Mutating a minibinder against a C4-dicarboxylate ABC transporter substrate-binding protein

Target, from Desulfovibrionaceae: MFKKCAGTALALAMGASLALGGAAQAKGFKNLSFMGSYIGNHPTIVQVWEPFFKAAEEKFPGKNGLSFHYFGNNELYPEAESMTALTDGRVDFGTVRPSVFPGNMNLLAAVAIPGMCPNAIVGSLVTEELIEQFPEVRAELPKNSTPFTAWASAAYQIHTINPVRNMEELKGKKIIAWDATTLEIVKALGATPIRMTSTDTYLALSKGMGDGVLCPLAPLRSFKISEATKHHLILNVGVNTFVMNVHTPLWDDMPKDMQDWLKAEGGMKMALASGKSLDDGAIADTRWMEEQGHKFYYLSEEERARALEPLAVFTEKWKNEECRGIDPALVNKVLTFVQERSRFHTEQMKAGAYGDYKM

Starting binder: MKVKIVDREGFYLVVVKRKDVYKVKKFFREKGAEFVVSPSFEYLRDFIKDEDKEDFDETKAIATPDDNELQVVVVDKDVDVEELK

Co-folded model of the target and the binder:
Amino acid sequence: MFKKCAGTALALAMGASLALGGAAQAKGFKNLSFMGSYIGNHPTIVQVWEPFFKAAEEKFPGKNGLSFHYFGNNELYPEAESMTALTDGRVDFGTVRPSVFPGNMNLLAAVAIPGMCPNAIVGSLVTEELIEQFPEVRAELPKNSTPFTAWASAAYQIHTINPVRNMEELKGKKIIAWDATTLEIVKALGATPIRMTSTDTYLALSKGMGDGVLCPLAPLRSFKISEATKHHLILNVGVNTFVMNVHTPLWDDMPKDMQDWLKAEGGMKMALASGKSLDDGAIADTRWMEEQGHKFYYLSEEERARALEPLAVFTEKWKNEECRGIDPALVNKVLTFVQERSRFHTEQMKAGAYGDYKM
Amino acid sequence: MKVKIVDREGFYLVVVKRKDVYKVKKFFREKGAEFVVSPSFEYLRDFIKDEDKEDFDETKAIATPDDNELQVVVVDKDVDVEELK
């Protein structure tokens, strides 16, 4: 017994001349807006989104097909409006960064707890699994929108003007942080935080106002901070997270075969591809900086575990402050899930399941 | 729904409040029309056929959206846009 061809049988039945009038009025899903913050030749755009856009046009060609237009740099609306833009349908496929919306996606924020996820691959897979497995997490996402995929940033590291090789040497150093969360992380790690913007960081460091900065590798090139910070302590402190949803009325209007294809290309598949694009980007940035004479310092697994012990305060803050008013049993279930899945994907990554990555 | 429609030989340009943009997008999609929405004049212009680009450039003086509006360009002239009003 071979495949059921119910779609073929329906097509043959609908081949009657009366059905042709409906086909002449069939709608396409062309030039759908796909919005994010990334610009230029960002690895996720080039390696994930552009191939996905091409695959959509190949799979569903013509007037009644599927195509996308990428809007970068949050150009359709400010990032603070991303949730309502999805709710209202001002965007078709919209990115939301949960950290912009404190109080809204508190269960989902478990993935971004400092120390929880060590890199973009692990963070992306855990974020997507959390959304897929927990109806309560999906309920936090923008109303009137349907999950498509999720991912995480590359991990945060310490970058310094002079060598900082370990946690003892980090103590008391003046470390720039760009937001309230990273400022608290710097303090918890035993350094002295300095709050300022990313755009001011290079000048401040060049004038001796700080010893270093806490950020992912990519901004060091983008803001030319790498010209001052030639020493990199690799802690993998944590990641930031992103979700991409589609406006539900649009999703509901799509034919079943288009929905099924989007589910297969989005979800875990795109989460992994997105995480890989960002970790590959971090590897490329590391190599580029090594070629410029920069030094990279790594901790043993035991040293890193001790270094991150002070970050346990952020788990308690998440449970007791951010999840206040949420059923404690649910909060603990989410926390346990995220911890277990982070450990699992970390071990799978070490084993080569996602490619050859240096941990 | 309040819309401003600029009707030209090769395209429609629709100016609409941000809150109503999905309704306009849904209208054209259900009619089978190809359209684009963008805050970028250059992106909208690139969607226009070369022979219609001078005509499109002239629309800027009469149809610039305010802060609460967006533009939709539709090149399919088969659609009866009076149904939007």
């Amino acid at each position: 017994m071979f495949k059921k061809c119910a779609g073929t049988a329906l097509a043959l039945a609908m081949g009657a001349s009366l059905a042709l009038g409906g086909a002449a009025q069939a709608k396409g899903f062309k030039n759908l807006s796909f919005m994010g913050s990334y610009i230029g030749n960002h690895p996720t755009i080039v390696q994930v989104w552009e191939p996905f856009f091409k695959a959509a046009e190949e799979k569903f060609p013509g007037k009644n097909g599927l195509s996308f237009h990428y809007f970068g740099n949050n150009e359709l609306y400010p990032e603070a409006e991303s949730m309502t833009a999805l709710t209202d349908g001002r965007v078709d496929f919209g990115t939301v960064r949960p950290s912009v919306f404190p109080g809204n996606m508190n269960l989902l924020a478990a993935v971004a707890i400092p120390g929880m996820c060590p890199n973009a691959i692990v963070g992306s897979l855990v974020t997507e699994e959390l959304i897929e497995q927990f109806p309560e997490v999906r309920a936090e996402l923008p109303k009137n929108s349907t999950p498509f995929t999720a991912w995480a940033s590359a991990a945060y590291q310490i970058h310094t003007i002079n060598p900082v090789r370990n946690m003892e040497e980090l103590k008391g150093k003046k470390i720039i942080a760009w937001d309230a969360t990273t400022l608290e992380i710097v303090k918890a790690l035993g350094a002295t935080p300095i709050r300022m913007t990313s755009t001011d960081t290079y000048l401040a460091l060049s004038k001796g106002m700080g010893d270093g900065v806490l950020c992912p590798l990519a901004p060091l090139r983008s803001f030319k901070i790498s010209e001052a910070t030639k020493h990199h302590l690799i802690l993998n402190v944590g990641v930031n997270t992103f979700v991409m949803n589609v406006h539900t009325p649009l999703w509901d209007d799509m034919p079943k075969d288009m929905q099924d294809w989007l589910k297969a290309e989005g979800g875990m598949k795109m989460a992994l591809a997105s995480g890989k694009s960002l970790d590959d980007g971090a590897i490329a940035d590391t190599r580029w900086m090594e070629e410029q004479g920069h030094k990279f310092y790594y901790l043993s697994e035991e040293e890193r575990a001790r270094a991150l012990e002070p970050l346990a305060v952020f788990t308690e803050k998440w449970k007791n402050e951010e999840c206040r008013g949420i059923d404690p049993a649910l909060v603990n279930k989410v926390l346990t899930f995220v911890q277990e899945r982070s450990r699992f994907h970390t071990e799978q990554m070490k084993a080569g399941a996602y490619g050859d990555y240096k941990m | 729904m309040k819309v401003k429609i600029v009707d030209r030989e090769g395209f429609y340009l629709v100016v609409v409040k941000r809150k109503d943009v999905y309704k306009v997008k849904k209208f054209f999609r259900e009619k089978g029309a190809e359209f684009v929405v963008s805050p970028s004049f250059e992106y909208l212009r690139d969607f226009i056929k070369d022979e219609d680009k001078e005509d499109f450039d002239e629309t800027k003086a009469i149809a610039t959206p305010d802060d609460n509006e967006l533009q939709v360009v539709v090149v399919d002239k088969d659609v009866d846009v009076e149904e939007l009003k």

All structures and outcomes here were computed from models of the interface, and none was measured.

1. After Lys25Arg, the binder was predicted to lose affinity relative to the starting design, which remained the running best. Lys25, on the binder's first helix, hydrogen-bonded to the target's Gly89 backbone and formed a salt bridge with Asp92. Arginine kept both and added hydrogen bonds to target Ser33 and the Arg90 backbone, so the contacts do not explain the loss.

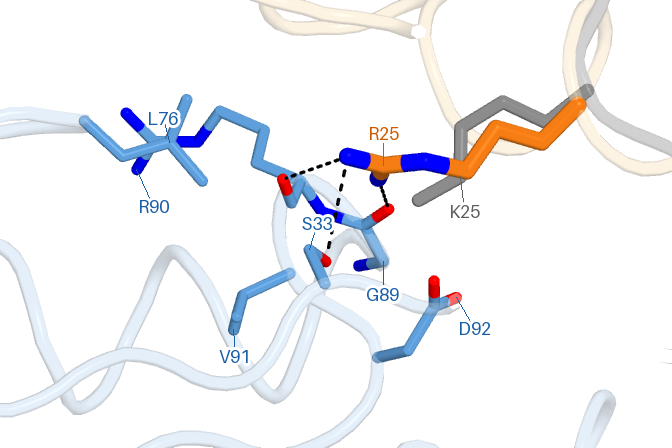
Lys25Arg near target Gly89, Arg90 and Asp92, with the old side chain gray, the new one orange and target residues blue. The close-ups each come from a single predicted structure, whose polar contacts are dashed; the text goes by what most predictions agree on, which may be fewer bonds.

2. Arg29Glu with Phe35Met yielded a binder expected to grip far less firmly than the running best. Arg29, also on the first helix, had rested against target Lys27 and Phe29, while Phe35, on a strand, only grazed target Asn31. The mutant could not be placed reliably. Charge reversal at the more engaged position is a plausible cause, but the mutations were not separated.

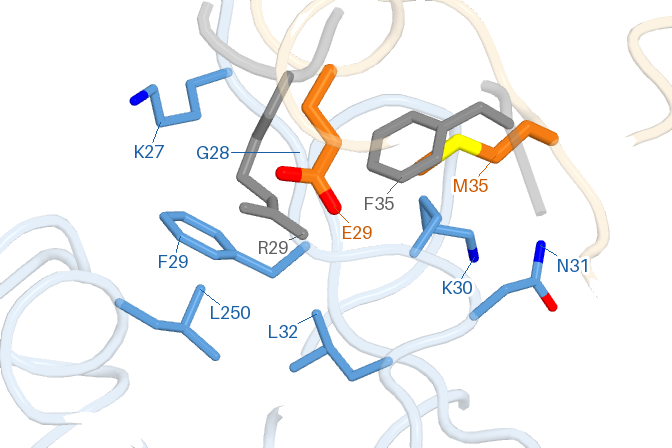
Arg29Glu and Phe35Met near target Lys27, Phe29 and Asn31.

3. Applied to the running best, Glu34Lys with Val36Leu favored binding in the prediction, and both were carried forward. Loop residue Glu34 had hydrogen-bonded to target Asn31, and strand residue Val36 had leaned against it. Neither replacement held a lasting contact. Instead the binder shifted, bringing its Val21 against target Gly89, its Lys26 against Asp253 and its Arg29 into a salt bridge with Asp253. The benefit probably came from this reseating of the first helix.

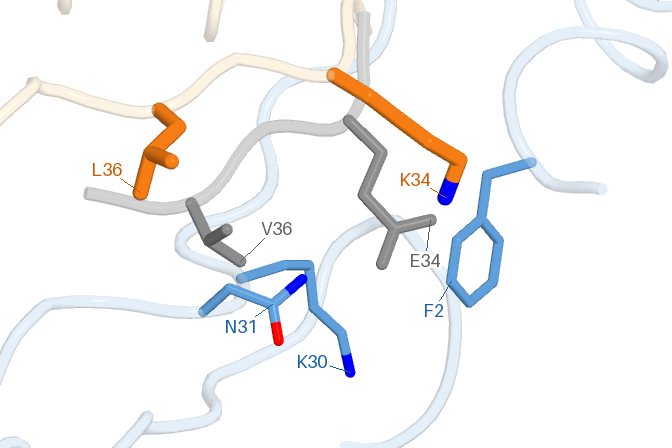
Val36Leu and Glu34Lys near target Phe2, Lys30 and Asn31.

4. The binder with Arg18Tyr and Lys34Leu was predicted to underperform the running best. Arg18, on the first helix, had formed a salt bridge with target Glu81 and lain against Asp88 and Arg90, whereas tyrosine reached only Arg90. Leu34 picked up target Ala16 and Ser17, but the binder moved and its Val21, Lys26 and Gln71 lost contacts. Removing a positive charge beside acidic residues may have cost more than the leucine returned.

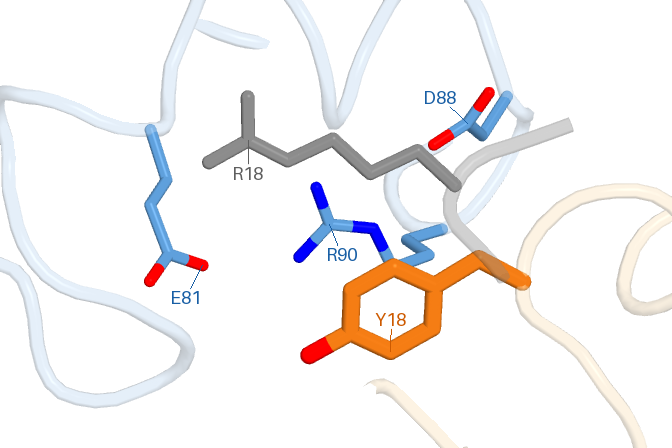
Arg18Tyr near target Glu81, Asp88 and Arg90.

5. Glu30Ser with Gln71Asp probably left the binder holding less tightly than the running best, going by the model. Position 30, on the first helix, only skimmed the target around Ala26 with either side chain. Strand residue Gln71 had touched target Arg90, and aspartate lost that contact despite its complementary charge. The binder also shifted, with its Arg29 trading target Asp253 for Asp92 and its Val21 leaving Gly89.

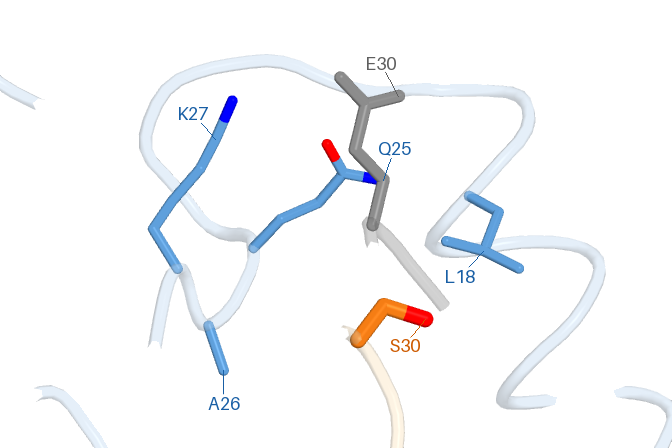
Glu30Ser near target Gln25, Ala26 and Lys27.

6. The variant with Arg29Ser and Phe47Asn was dropped, with far worse predicted binding. Arg29 had lain along target Gly28 and Phe29 while pairing with Asp253, and Phe47, on the second helix, had no stable target contact. No dependable binding position emerged. Serine lacks arginine's reach and charge, though losing the phenylalanine could also have disturbed the binder's fold.

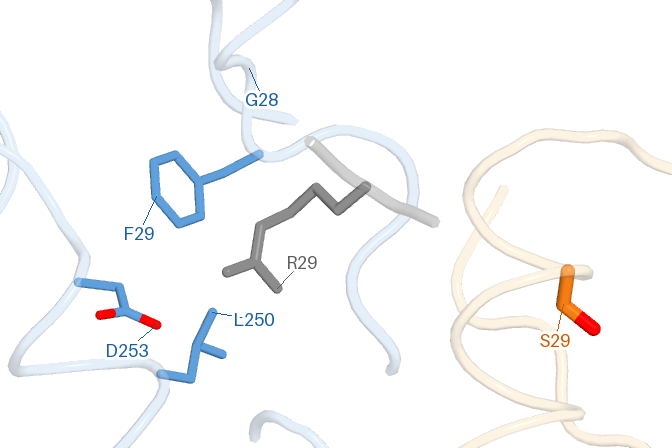
Arg29Ser laid onto the earlier design's pose, near target Gly28, Phe29 and Asp253.

7. After Lys19Arg and Val21Tyr, the model showed a large loss in affinity relative to the running best. On the first helix, Lys19 had no persistent partner, while Val21 sat against target Gly89 and Arg90. The mutant's placement was uncertain. A tyrosine ring may be too bulky where the helix approaches the target's backbone, although it was not tested alone.

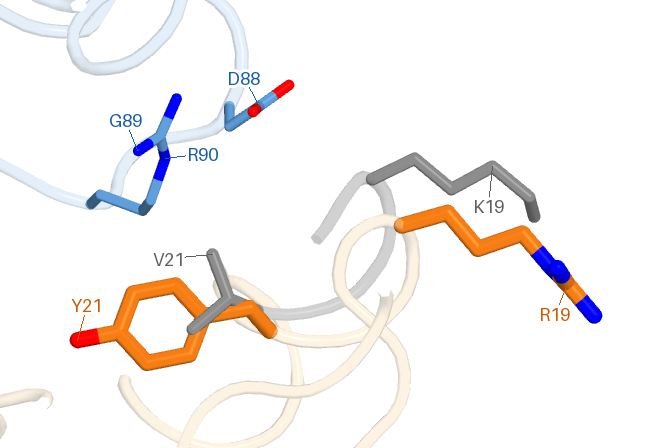
Val21Tyr and Lys19Arg near target Asp88, Gly89 and Arg90.

8. Leu70Ala yielded a binder predicted to grip far more firmly, and it became the running best. Leucine at this strand position had made no consistent target contact. With alanine the binder shifted, and position 70 took over from neighboring Gln71 in touching target Arg90. The smaller side chain likely let the strand settle more comfortably against that arginine.

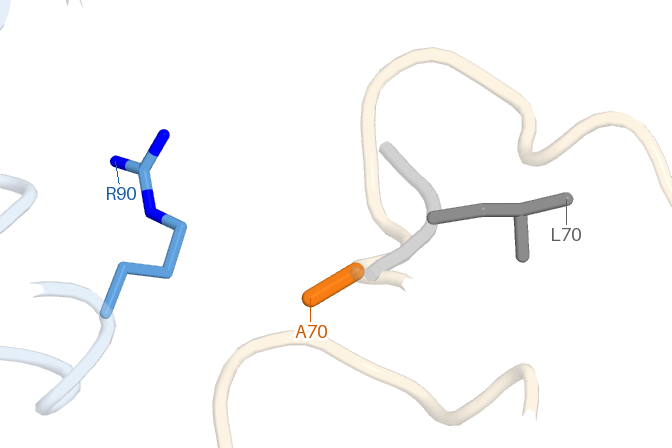
Leu70Ala beside target Arg90, with the old binder laid onto the new pose.

9. Applied to the running best, Lys25Val with Arg29Leu strongly disfavored binding in the model. The binder's Lys25 had engaged target Gly89 and Asp92, and its Arg29 had engaged Gly28, Phe29 and Asp253. The mutant found no convincing position on the target. Hydrophobic side chains cannot form either salt bridge, which probably mattered, though each mutation's share is unknown.

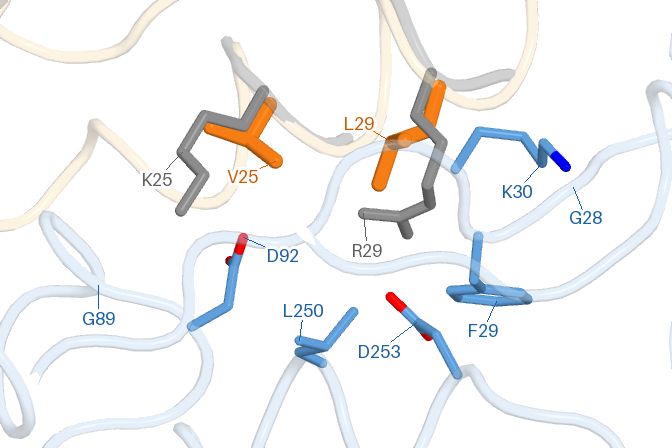
Arg29Leu and Lys25Val laid onto the earlier design's pose, near target Phe29, Asp92 and Asp253.

10. The binder with Pro39Asp and Tyr43Val was predicted to outbind the running best, and replaced it. Loop residue Pro39 had rested on target Leu76 and Tyr77. Aspartate stayed against Tyr77 and added a salt bridge to Arg90, despite the like charge of nearby Glu81. It also made a backbone-to-backbone hydrogen bond with Leu76, perhaps using the amide hydrogen that proline lacks, and the binder's Ser38 bonded to that backbone too. On the second helix, Val43 still touched target Glu75 but lost tyrosine's hydrogen bond to it. The loop seems the likelier source of the gain, though neither mutation was isolated.

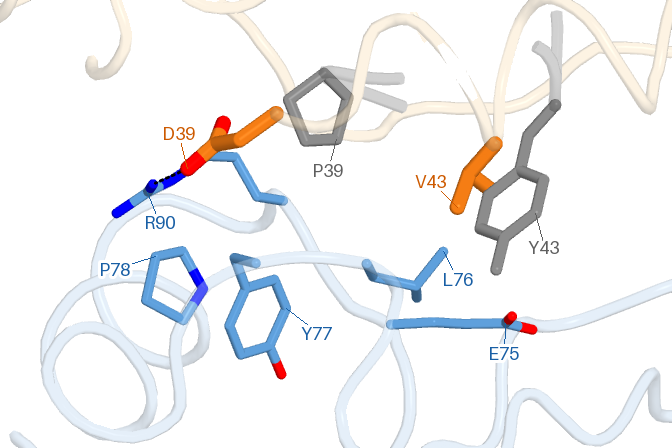
Pro39Asp and Tyr43Val near target Glu75, Leu76, Tyr77 and Arg90.

11. Tyr22Asp probably left the binder holding far less tightly, according to the prediction. Tyr22, on the first helix, had covered target His247, Pro249 and Leu250 and hydrogen-bonded to Asp253. Aspartate bonded to His247 and still touched Pro249, but lost Leu250 and Asp253, while the binder's Val21 and Lys26 also gave up contacts. A short acid seems a poor fit for a partly hydrophobic patch bordered by another acid.

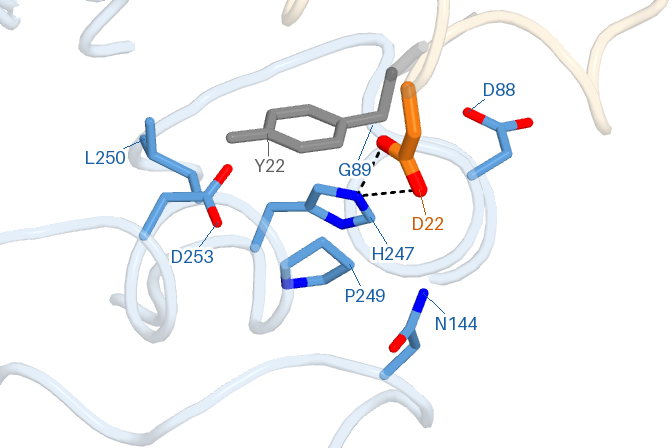
Tyr22Asp near target His247, Pro249, Leu250 and Asp253.

12. The Arg29Lys variant was discarded, as its computed binding was far weaker than the running best's. Arginine had lain against target Phe29 and paired with Asp253, but the lysine mutant could not be docked with any certainty. Positive charge alone was apparently not enough. Arginine's longer reach and flat guanidinium group may be needed to serve both partners.

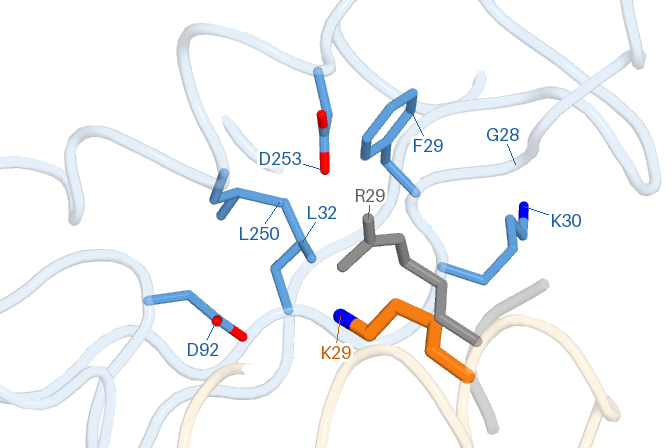
Arg29Lys near target Phe29, Leu250 and Asp253.

13. After Tyr22Met, predicted affinity fell far below the running best's. Methionine still touched target His247, Pro249 and Leu250, but could not make the hydrogen bond to Asp253. The binder's Lys26 also stopped leaning on Asp253, and its Arg29 switched to target Asp92. Together with Tyr22Asp, this suggests that the site wants both tyrosine's broad ring and its hydroxyl.

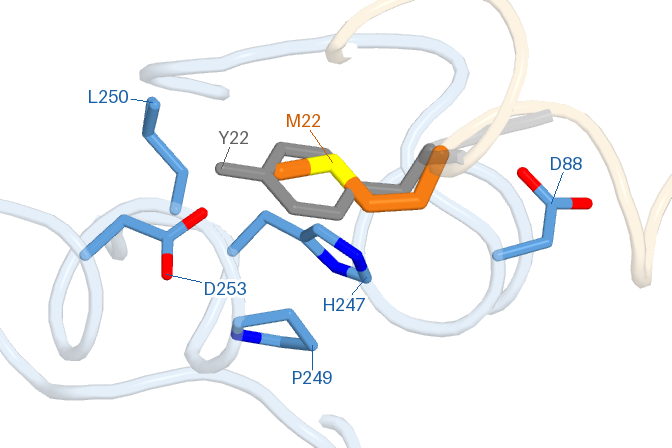
Tyr22Met near target His247, Pro249, Leu250 and Asp253.

14. Arg18Lys with Arg29Thr yielded a binder modelled as gripping much less firmly than the running best. Lys18 reproduced arginine's contacts, including the salt bridge to target Glu81. Thr29 merely brushed target Gly28, giving up Phe29 and Asp253, and the binder's Lys26 no longer rested on Asp253. Position 29 is the likelier cause, in line with Arg29Lys alone.

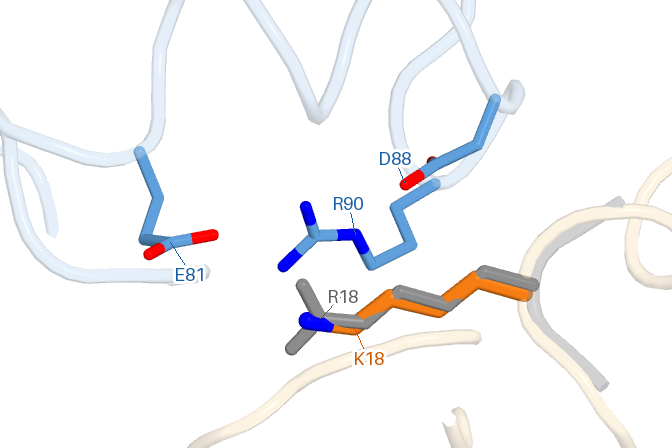
Arg18Lys near target Glu81, Asp88 and Arg90.

15. Applied to the running best, Tyr22Arg with Asp39Ala was computed to disfavor binding heavily. The mutations removed the ring lying on target His247, Pro249 and Leu250, along with the carboxylate paired with target Arg90. No trustworthy arrangement of the complex resulted. Since the other Tyr22 replacements did badly on their own, the cost of Asp39Ala cannot be judged.

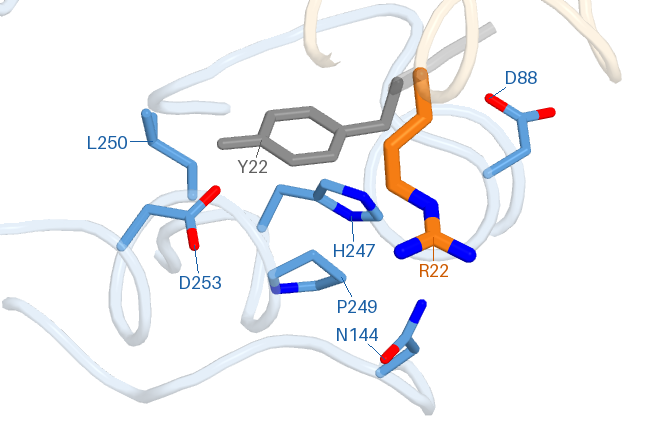
Tyr22Arg laid onto the earlier design's pose, near target His247, Pro249, Leu250 and Asp253.

16. The binder with Glu30Lys and Ala70Phe was expected to fall short of the running best. Position 30 only grazed target Lys27 before and after, and Phe70 touched target Arg90 as alanine had. However, the binder's Arg18 left Arg90 and swapped its salt bridge from Glu81 to Asp88, while its Val21 lost Gly89. Bulk at position 70 may have unsettled this region, which would fit the earlier gain from Leu70Ala.

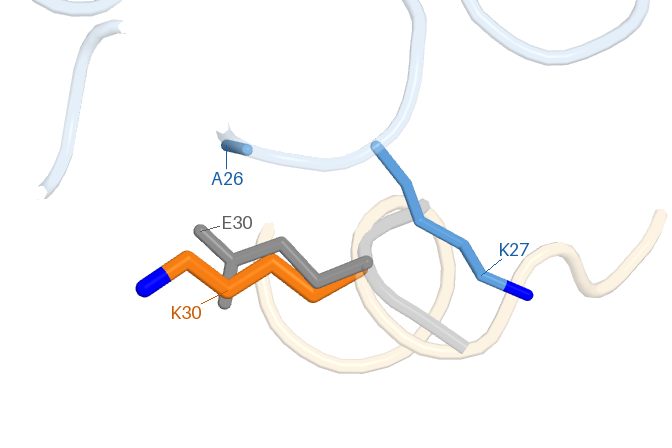
Glu30Lys near target Ala26 and Lys27.

The best design overall was mutant 10, carrying Glu34Lys, Val36Leu, Pro39Asp, Tyr43Val and Leu70Ala. Its interface was modelled with confidence, and its predicted binding was far better than the starting design's.

Final binder: MKVKIVDREGFYLVVVKRKDVYKVKKFFREKGAKFLVSDSFEVLRDFIKDEDKEDFDETKAIATPDDNEAQVVVVDKDVDVEELK

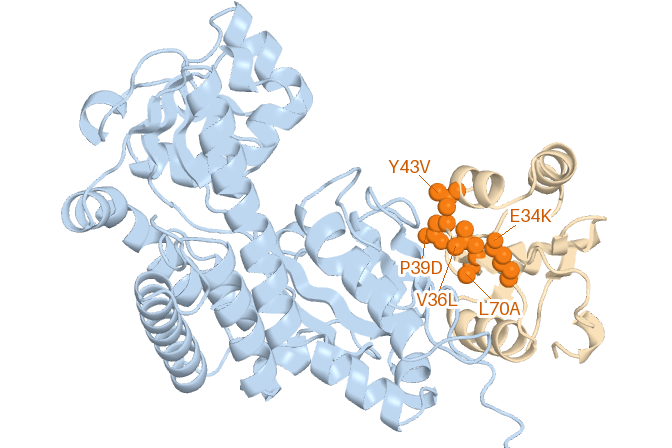
The whole final complex, with the target pale blue, the binder pale orange and side chains that differ from the start as orange spheres.

For this target, the predictions favor a first helix rich in positive charge. That means a basic residue at binder position 18 for target Glu81, Lys25 for Gly89 and Asp92, and Lys26 and Arg29 for Asp253, with Arg29 also lying against Phe29. Among them, Tyr22 covers target His247, Pro249 and Leu250 and bonds to Asp253, while compact Val21 sits on Gly89.

Outside that helix, they favor binder Ser38 and Asp39 along the target's Leu76 backbone, with Asp39 pairing with target Arg90 and a small residue at position 70 beside the same arginine. They argue against replacing Tyr22 or Arg29, against arginine at 25, and against bulk at 70 and possibly 21. Even swaps that kept the charge or added contacts could lower predicted affinity.